# Reshaping a helical minibinder against a HigA antitoxin

The binder covers a largely nonpolar patch on a HigA family addiction module antitoxin from an unclassified Pseudomonas. Helices and a proline-containing loop form this surface, and charged side chains line its edges.

Target sequence: MSSTQRVDQGLPQNGMPYIHPGEVLREEFMVPAALGPKDLADILGVSEQLIADVVEERCGVTPDLAQHLAGVLKTSADFWNRLQSTYEERKASTGGEASSDGSSGSGA

Starting binder, 86 residues: SDEIFFLSKAIQYLFEKLYDKIKEGFKELKKEGKNYDEIKEVVLEDVVELYNELVEELGIEDEEDRKNIKMLFMIYYRILIRRLAQ

A model of the two together, with the target as the first chain:
């Protein structure tokens, strides 16, 4: 090992993958359906930049976006909210960072 | 709320128990020269019995919960295998 600690290559401490919801959206829904960010944004009625930011893992999935995704993708809104909560919980416990760069600093 | 945290904890428990078997299976099949799709399929088959036992142990009996936990597990599983292949 060139590193002295376990590098997060998807090999988490408790065996659960360290996964951003954007990776799930991109790899499990968009790629199989041949949808780009613009295509999905048009279907959802949201901005292309929002979808691009999520799939590039620059921001998370908000409850509002989760509802839009559930209306189009055969998932519940809770599915996306759980992915986001799991990501935030894992990030806080693993990385020691108090907060992710949330897309919104106001409210909650 | 409680349901969100419950399924999140269930997935964490499943991977805590299955991770070594997944990792070892991946490593063995990669050494045998199996391709990514073969490894993904065979490793999953190898862990399915233990997965089912763990779901029973967790007391997840509701059909919708079982469906949701399986969907989440499969998504996380595919991402884990993809990362092991890097």
């Amino acid at each position: 090992m060139s590193s002295t600690q376990r590098v997060d290559q998807g090999l988490p401490q408790n065996g659960m993958p360290y996964i951003h919801p954007g990776e799930v959206l991109r790899e499990e829904f968009m790629v199989p359906a041949a949808l780009g960010p613009k295509d999905l944004a048009d279907i959802l009625g949201v901005s292309e930049q929002l979808i691009a930011d999520v799939v590039e893992e620059r921001c998370g999935v908000t409850p509002d976006l989760a509802q839009h995704l559930a209306g189009v993708l055969k998932t519940s809104a809770d599915f996306w909210n759980r992915l986001q909560s799991t990501y935030e919980e894992r990030k806080a416990s693993t990385g020691g960072e108090a907060s992710s760069d949330g897309s919104s600093g106001s409210g909650a | 709320s409680d349901e969100i945290f419950f399924l999140s904890k269930a997935i964490q428990y499943l991977f805590e128990k299955l991770y070594d078997k997944i990792k070892e299976g991946f490593k063995e099949l990669k050494k045998e020269g199996k391709n990514y799709d073969e490894i993904k399929e065979v490793v999953l088959e190898d862990v399915v019995e233990l997965y089912n036992e763990l779901v029973e142990e967790l007391g997840i009996e509701d059909e919708e919960d079982r469906k949701n936990i399986k969907m989440l597990f499969m998504i996380y599983y595919r991402i884990l295998i993809r990362r092991l292949a890097q």

Binder helix 1 runs past the target's Met16, Arg82 and Glu89. Helix 3 covers target Ile19, Val24 and Phe79 and brings arginines to Glu23 and Glu28. Each variant is compared with the reference, the best design up to that point. All structures and outcomes here are computed predictions, untested by experiment.

## 1. L7H

With L7H, the predicted interaction is essentially undisturbed. Leu7, in binder helix 1, rests against target Arg82, whereas the more polar histidine finds no lasting partner. Binder Ile4 also loses touch with that arginine, so these contacts appear dispensable here. The reference keeps leucine.

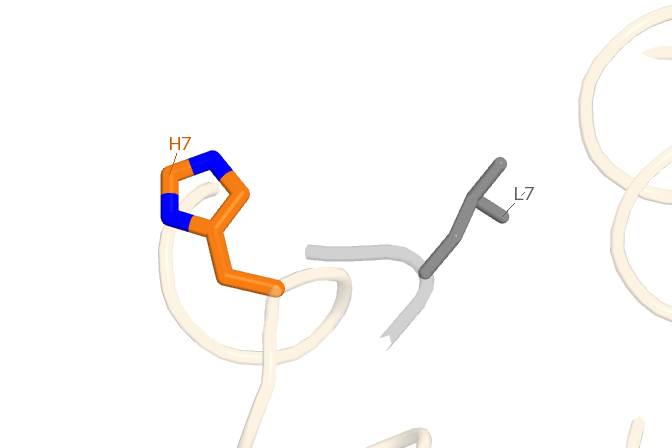
L7H is shown with no target residue near enough to draw; in the close-ups, old side chains are gray, new ones orange and target residues blue. Throughout, dashed lines are the polar contacts of just the one model drawn; a bond that most other predictions lack is treated as absent in the text.

## 2. E61K/L72I

According to the prediction, the E61K/L72I variant binds the target better than the reference. In binder helix 3, Leu72 touches target Phe79, while the branched isoleucine also reaches Arg82 and Leu83. Binder Ser8 gains a hydrogen bond to the target backbone. A fuller nonpolar fit is a plausible cause, although the charge reversal at binder loop position 61, away from the target, may contribute. Both changes are carried forward.

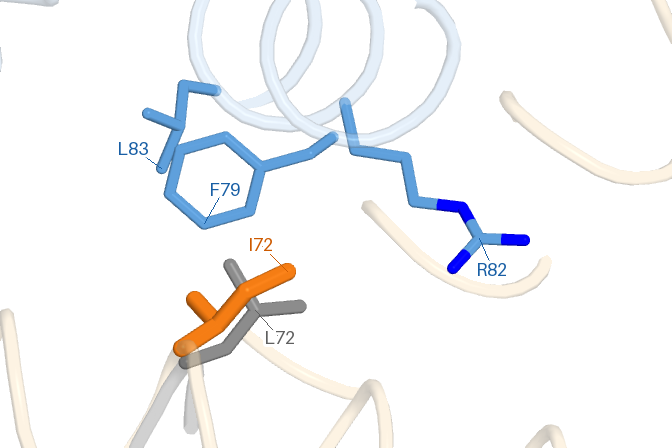
L72I is shown with target Phe79, Arg82 and Leu83.

## 3. E3F/Y19F/D20S/I79P

E3F/Y19F/D20S/I79P is predicted to weaken binding greatly, and no reliable pose emerges. In the reference, binder Tyr19 lies along the target loop from Asn14 to Pro17, and Ile79 meets target Ile19, Glu23 and Val24. Binder Glu3 and Asp20 make little or no contact. Proline at 79 could disrupt helix 3, but the accompanying changes prevent a firm attribution. The reference stands.

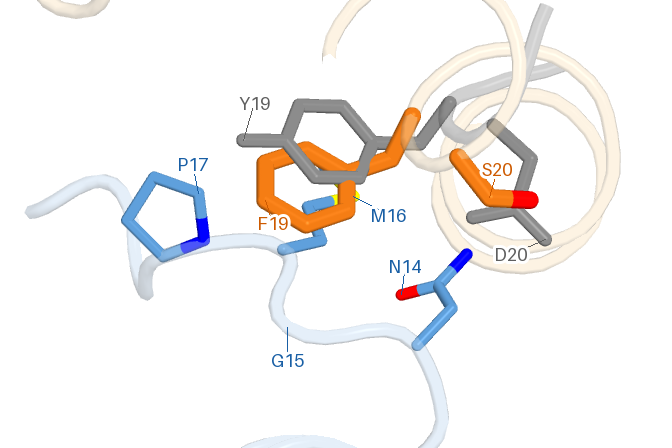
Y19F and D20S are laid onto the earlier pose, beside target Asn14, Gly15, Met16 and Pro17.

## 4. F5L/K9R/Y19E/R78I

Due to F5L/K9R/Y19E/R78I, the modelled interaction is severely undermined, leaving the binder without a dependable placement. The variant removes the Tyr19 ring from the target loop and the charge that pairs binder Arg78 with target Glu28. Either loss could matter, as could the changes to binder Phe5 and Lys9 beside target Glu89. None is kept.

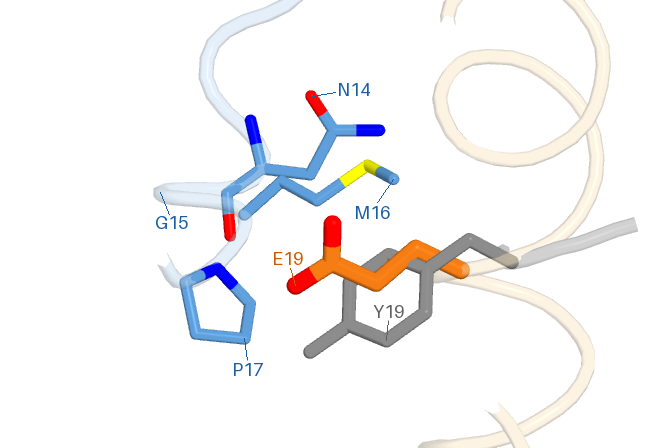
Y19E is shown with target Asn14, Gly15, Met16 and Pro17.

## 5. L7I

According to the prediction, the L7I variant binds more tightly than the reference and so replaces it. Isoleucine leans on target Arg82 just as leucine does. Its branch, closer to the backbone, may fit the arginine's hydrocarbon stem better, but the contacts alone do not explain the gain.

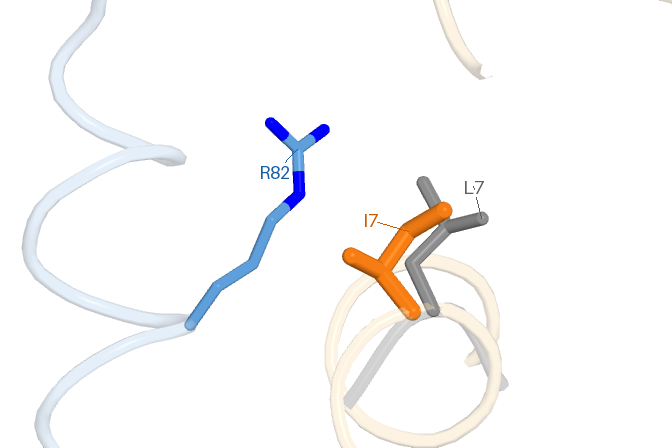
L7I is shown with target Arg82.

## 6. K9R/Y19E

K9R/Y19E sharply weakens predicted binding. Binder Arg9 forms a salt bridge with target Glu89, where the lysine has no persistent contact. Binder Glu19, however, reaches only target Gly15, hydrogen bonding to its backbone, and gives up the tyrosine's contacts with Asn14, Met16 and Pro17. Backbone hydrogen bonds from binder Phe15 and Glu16 to target Asn14 also disappear. The loosened hold on the loop probably outweighs the new ion pair, and the variant is dropped.

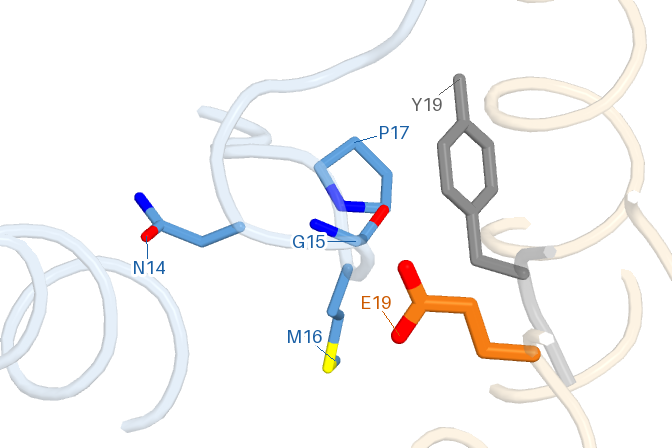
Y19E is shown beside the target loop from Asn14 to Pro17.

## 7. F5M/K9I/D37E/E49R

Due to F5M/K9I/D37E/E49R, the computed interaction is undermined. Binder Phe5 only grazes target Glu89, and none of the new side chains, in helix 1 or helix 2, engages the target. The backbone hydrogen bond between binder Phe15 and target Asn14 is lost, which suggests an indirect effect of uncertain origin. The reference is retained.

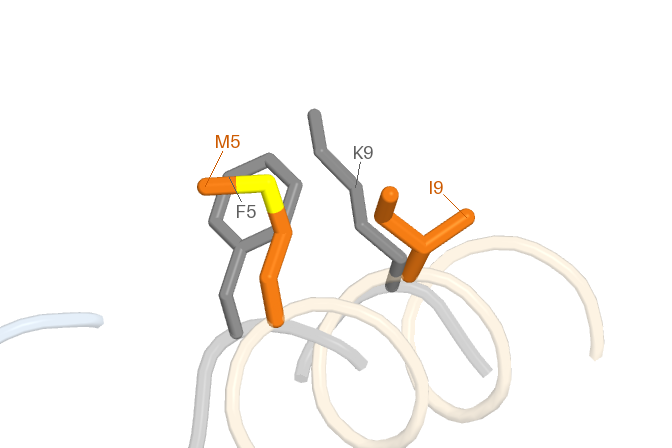
F5M and K9I are shown with no target residue near enough to draw.

## 8. R82K/R83D

According to the prediction, the R82K/R83D variant binds far worse than the reference and has no credible pose. At the end of binder helix 3, Arg82 pairs with target Glu27. Binder Arg83 pairs with target Glu23, touches Pro17 and hydrogen bonds to the Tyr18 backbone. Lysine preserves a positive charge, but aspartate brings a negative one to this acidic edge, making repulsion the likelier cause. Both arginines stay.

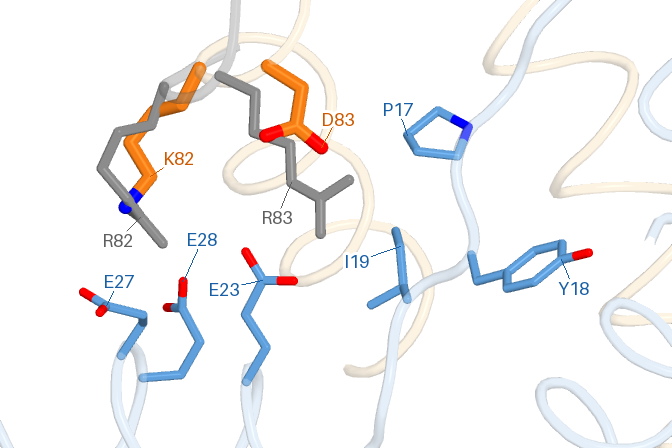
R82K and R83D are shown with target Pro17, Tyr18, Ile19, Glu23, Glu27 and Glu28.

## 9. I4E/N68D

I4E/N68D greatly strengthens predicted binding. In the reference, Ile4 in binder helix 1 and Asn68 in helix 3 simply lie against target Arg82. Their acidic replacements each form a salt bridge with it, and binder Asp68 also hydrogen bonds to target Ser76 and touches Phe79. Both acids sit near target Asp78, but attraction to the arginine seems to outweigh that repulsion. Their separate contributions are unknown, and the pair enters the reference together.

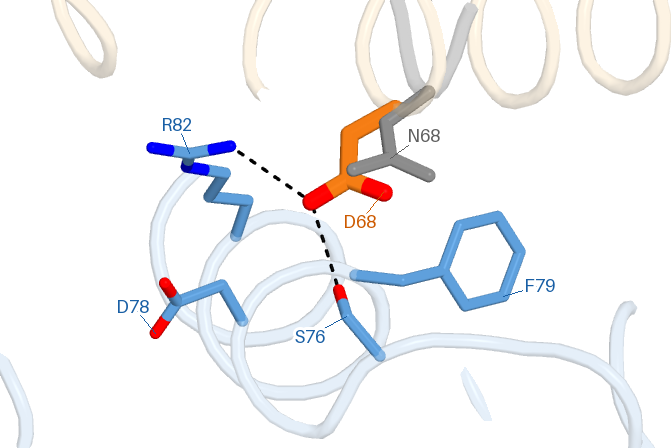
N68D is shown with target Ser76, Asp78, Phe79 and Arg82.

## 10. D37E/D65K

Due to D37E/D65K, the predicted interaction is undermined. Asp65, in binder helix 3, belongs to the acidic cluster around target Arg82. Lysine breaks its salt bridge and merely brushes the like-charged arginine. Binder position 37 stays clear of the target, so the charge reversal is the more probable explanation. Neither change is adopted.

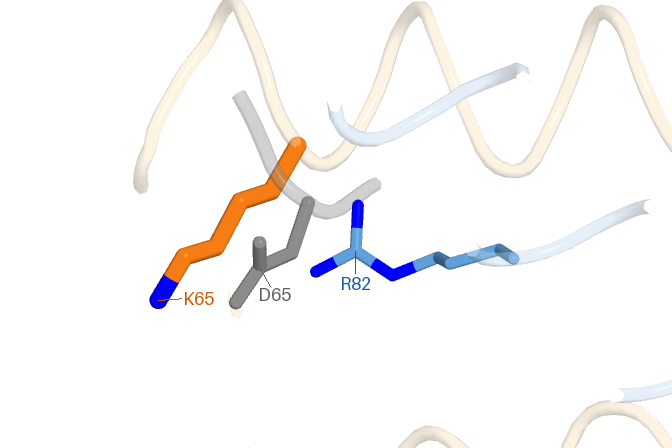
D65K is shown with target Arg82.

## 11. Q12N/A85L

According to the prediction, the Q12N/A85L variant binds less well than the reference. Binder Gln12 skims target Thr86, Glu89 and Arg90, while the shorter asparagine hydrogen bonds to the Thr86 backbone and rests against Arg90. Binder position 85 makes no contact as either residue. Elsewhere, binder Asp65 loses its salt bridge to target Arg82, which may offset the local gain. The variant is set aside.

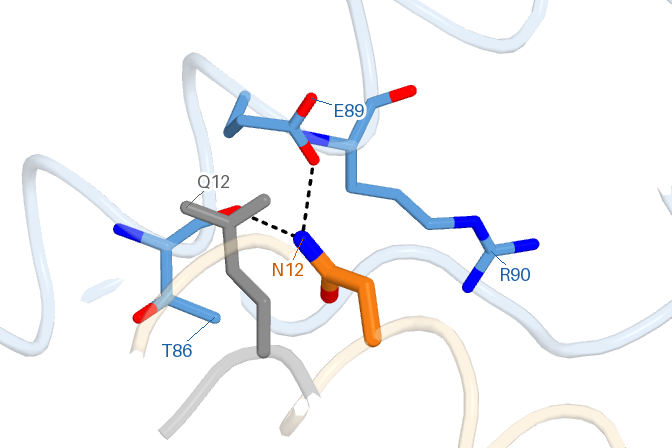
Q12N is shown with target Thr86, Glu89 and Arg90.

## 12. E4Y/D65N/I72M/R83K

E4Y/D65N/I72M/R83K weakens modelled binding. Binder Tyr4 and Asn65 are neutral and cannot keep their predecessors' salt bridges to target Arg82. Binder Met72 still covers target Phe79 and Leu83 and adds Arg82. Binder Lys83 keeps the pairing with target Glu23 and touches Pro17, but loses the hydrogen bond to Tyr18. The depleted acidic cluster is a reasonable suspect, though no change is isolated. The reference remains.

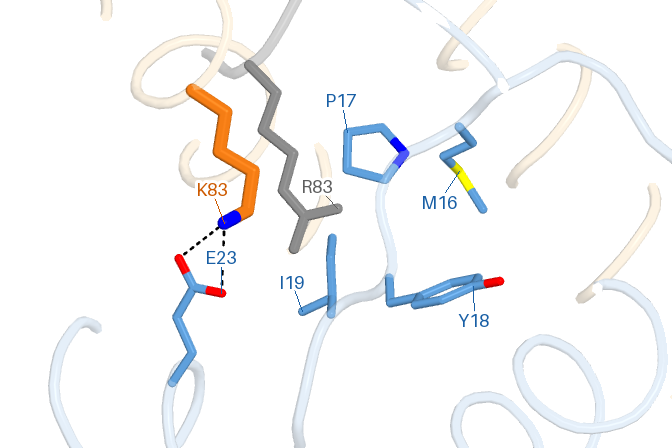
R83K is shown with target Met16, Pro17, Tyr18, Ile19 and Glu23.

## 13. Y51F

Due to Y51F, the computed interaction is undermined. This position in binder helix 2 does not engage the target with or without its hydroxyl group. Binder Tyr76 loses contact with target Thr86 while other contacts appear, so the interface offers no clear explanation. The hydroxyl may help organize the binder's own fold, and tyrosine is kept.

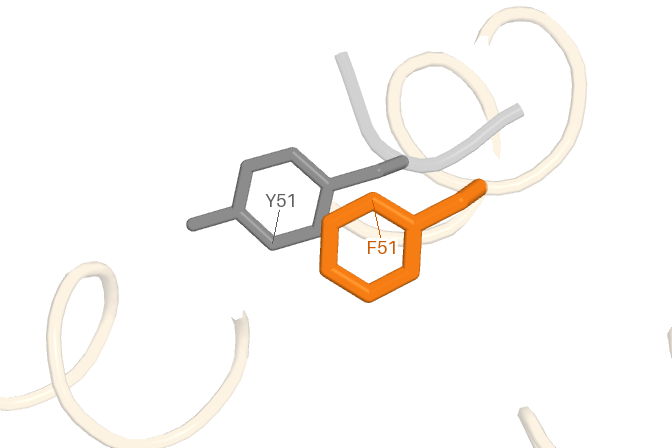
Y51F is shown with no target residue near enough to draw.

## 14. F15L/E16D/E64Q/R83K

According to the prediction, the F15L/E16D/E64Q/R83K variant binds better than the reference. Binder Leu15 settles against target Met16, replacing phenylalanine's contacts with Pro17, Ile19 and Arg90. Binder Asp16 keeps the salt bridge to target Arg90 and adds a backbone hydrogen bond to Asn14, while Gln64 just reaches target Ser76.

Binder Lys83 again holds target Glu23 but not the Tyr18 backbone. Since R83K also occurs in the less favorable variant 12, the gain may instead come from helix 1 fitting the target loop better. The whole set is carried forward.

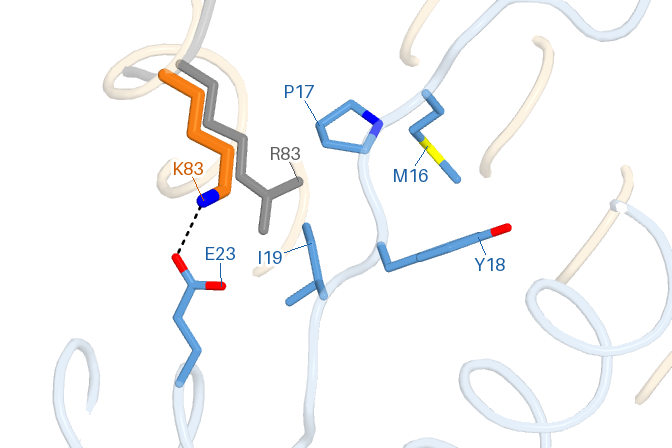
R83K is shown beside target Met16, Pro17, Tyr18, Ile19 and Glu23.

## 15. M71E

M71E leaves predicted binding about unchanged. In binder helix 3, glutamate touches target Phe79 as methionine does, although binder Ile75 loses contact with target Phe29. Position 71 may lie near enough to the rim for the glutamate's stem to meet the ring while its charge stays in water. The reference keeps methionine.

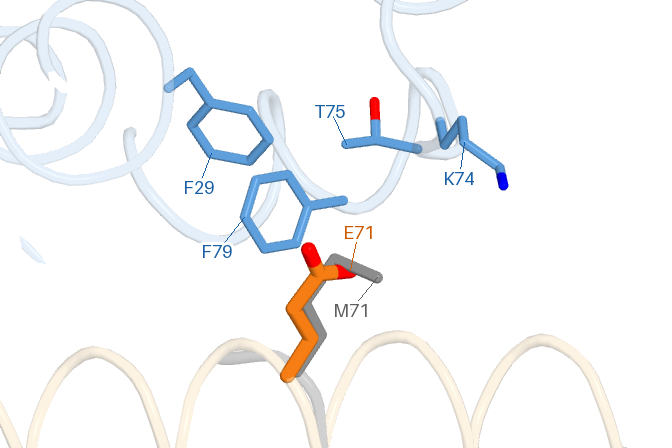
M71E is shown with target Phe29, Lys74, Thr75 and Phe79.

## 16. E4P/I11Y/Y19V/I79R

Due to E4P/I11Y/Y19V/I79R, the predicted interaction is badly undermined, and the binder shifts on the target. Binder Pro4 cannot pair with target Arg82, and Asp68 loses its salt bridge there too, though Tyr11 still touches the arginine as isoleucine does. Binder Val19 no longer reaches the target loop. Binder Arg79 gains a salt bridge to target Glu23 but surrenders the contact with Val24. These scattered losses probably add up, and the variant is discarded.

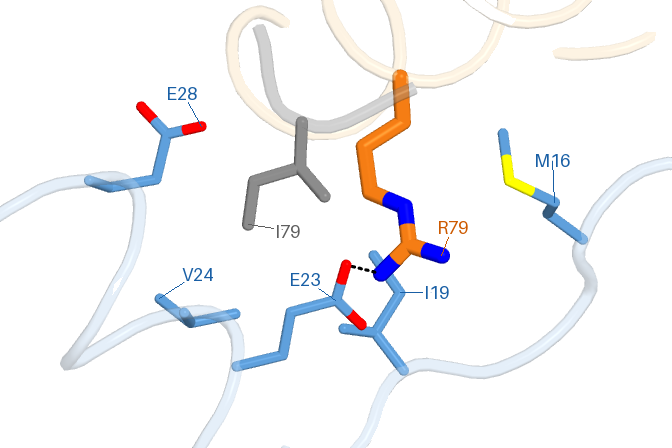
I79R is shown with target Met16, Ile19, Glu23, Val24 and Glu28.

## 17. Q12N/V42I

According to the prediction, the Q12N/V42I variant binds about as well as the reference. Binder Asn12 preserves glutamine's hydrogen bonds to target Glu89 and Arg90, though it lies less snugly against the arginine. Position 42, in binder helix 2, remains away from the target. Either amide seems workable in this setting, and the reference is unchanged.

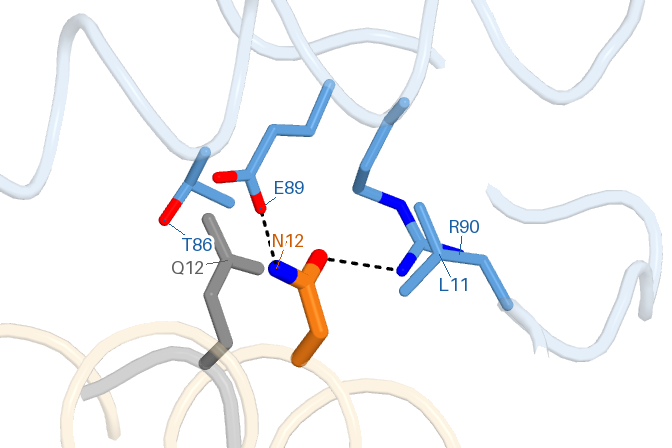
Q12N is shown with target Leu11, Thr86, Glu89 and Arg90.

## What the target asks of a binder

Variant 14 is the best design overall. It has a confidently modelled interface and is predicted to bind far better than the starting design.

Final binder: SDEEFFISKAIQYLLDKLYDKIKEGFKELKKEGKNYDEIKEVVLEDVVELYNELVEELGIKDEQDRKDIKMIFMIYYRILIRKLAQ

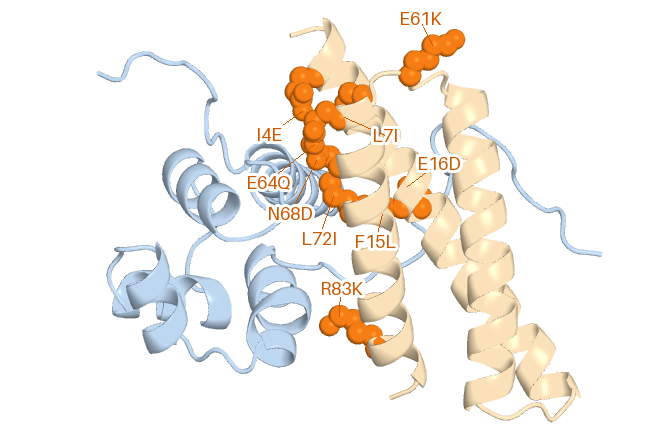
The final complex shows the target in pale blue, the binder in pale orange and side chains that differ from the start as orange spheres.

The predictions favor a nonpolar center flanked by matched charges. Binder Ile72, Ile75, Tyr76, Ile79 and Leu80 cover the patch formed by target Met16, Pro17, Ile19, Val24, Phe79 and Leu83. Binder Leu15 and Tyr19 hold the target loop. Every variant lacking that tyrosine fares much worse, though always alongside other changes.

Around target Arg82, the predictions favor acids at binder positions 4, 65 and 68, with isoleucines at 7 and 11 against the side chain. Across the patch, they favor positive residues at binder positions 78, 82 and 83, facing target Glu23 and Glu28. Near target Glu89 and Arg90, binder Ser8, an amide at 12 and an acid at 16 provide polar partners.

The changes to avoid, on these predictions, are neutralizing or reversing the paired charges, shrinking binder Tyr19, putting proline or a charge at binder position 79, and removing the hydroxyl of binder Tyr51. A new salt bridge appears to be a poor trade when it comes with lost coverage of the loop or the nonpolar patch.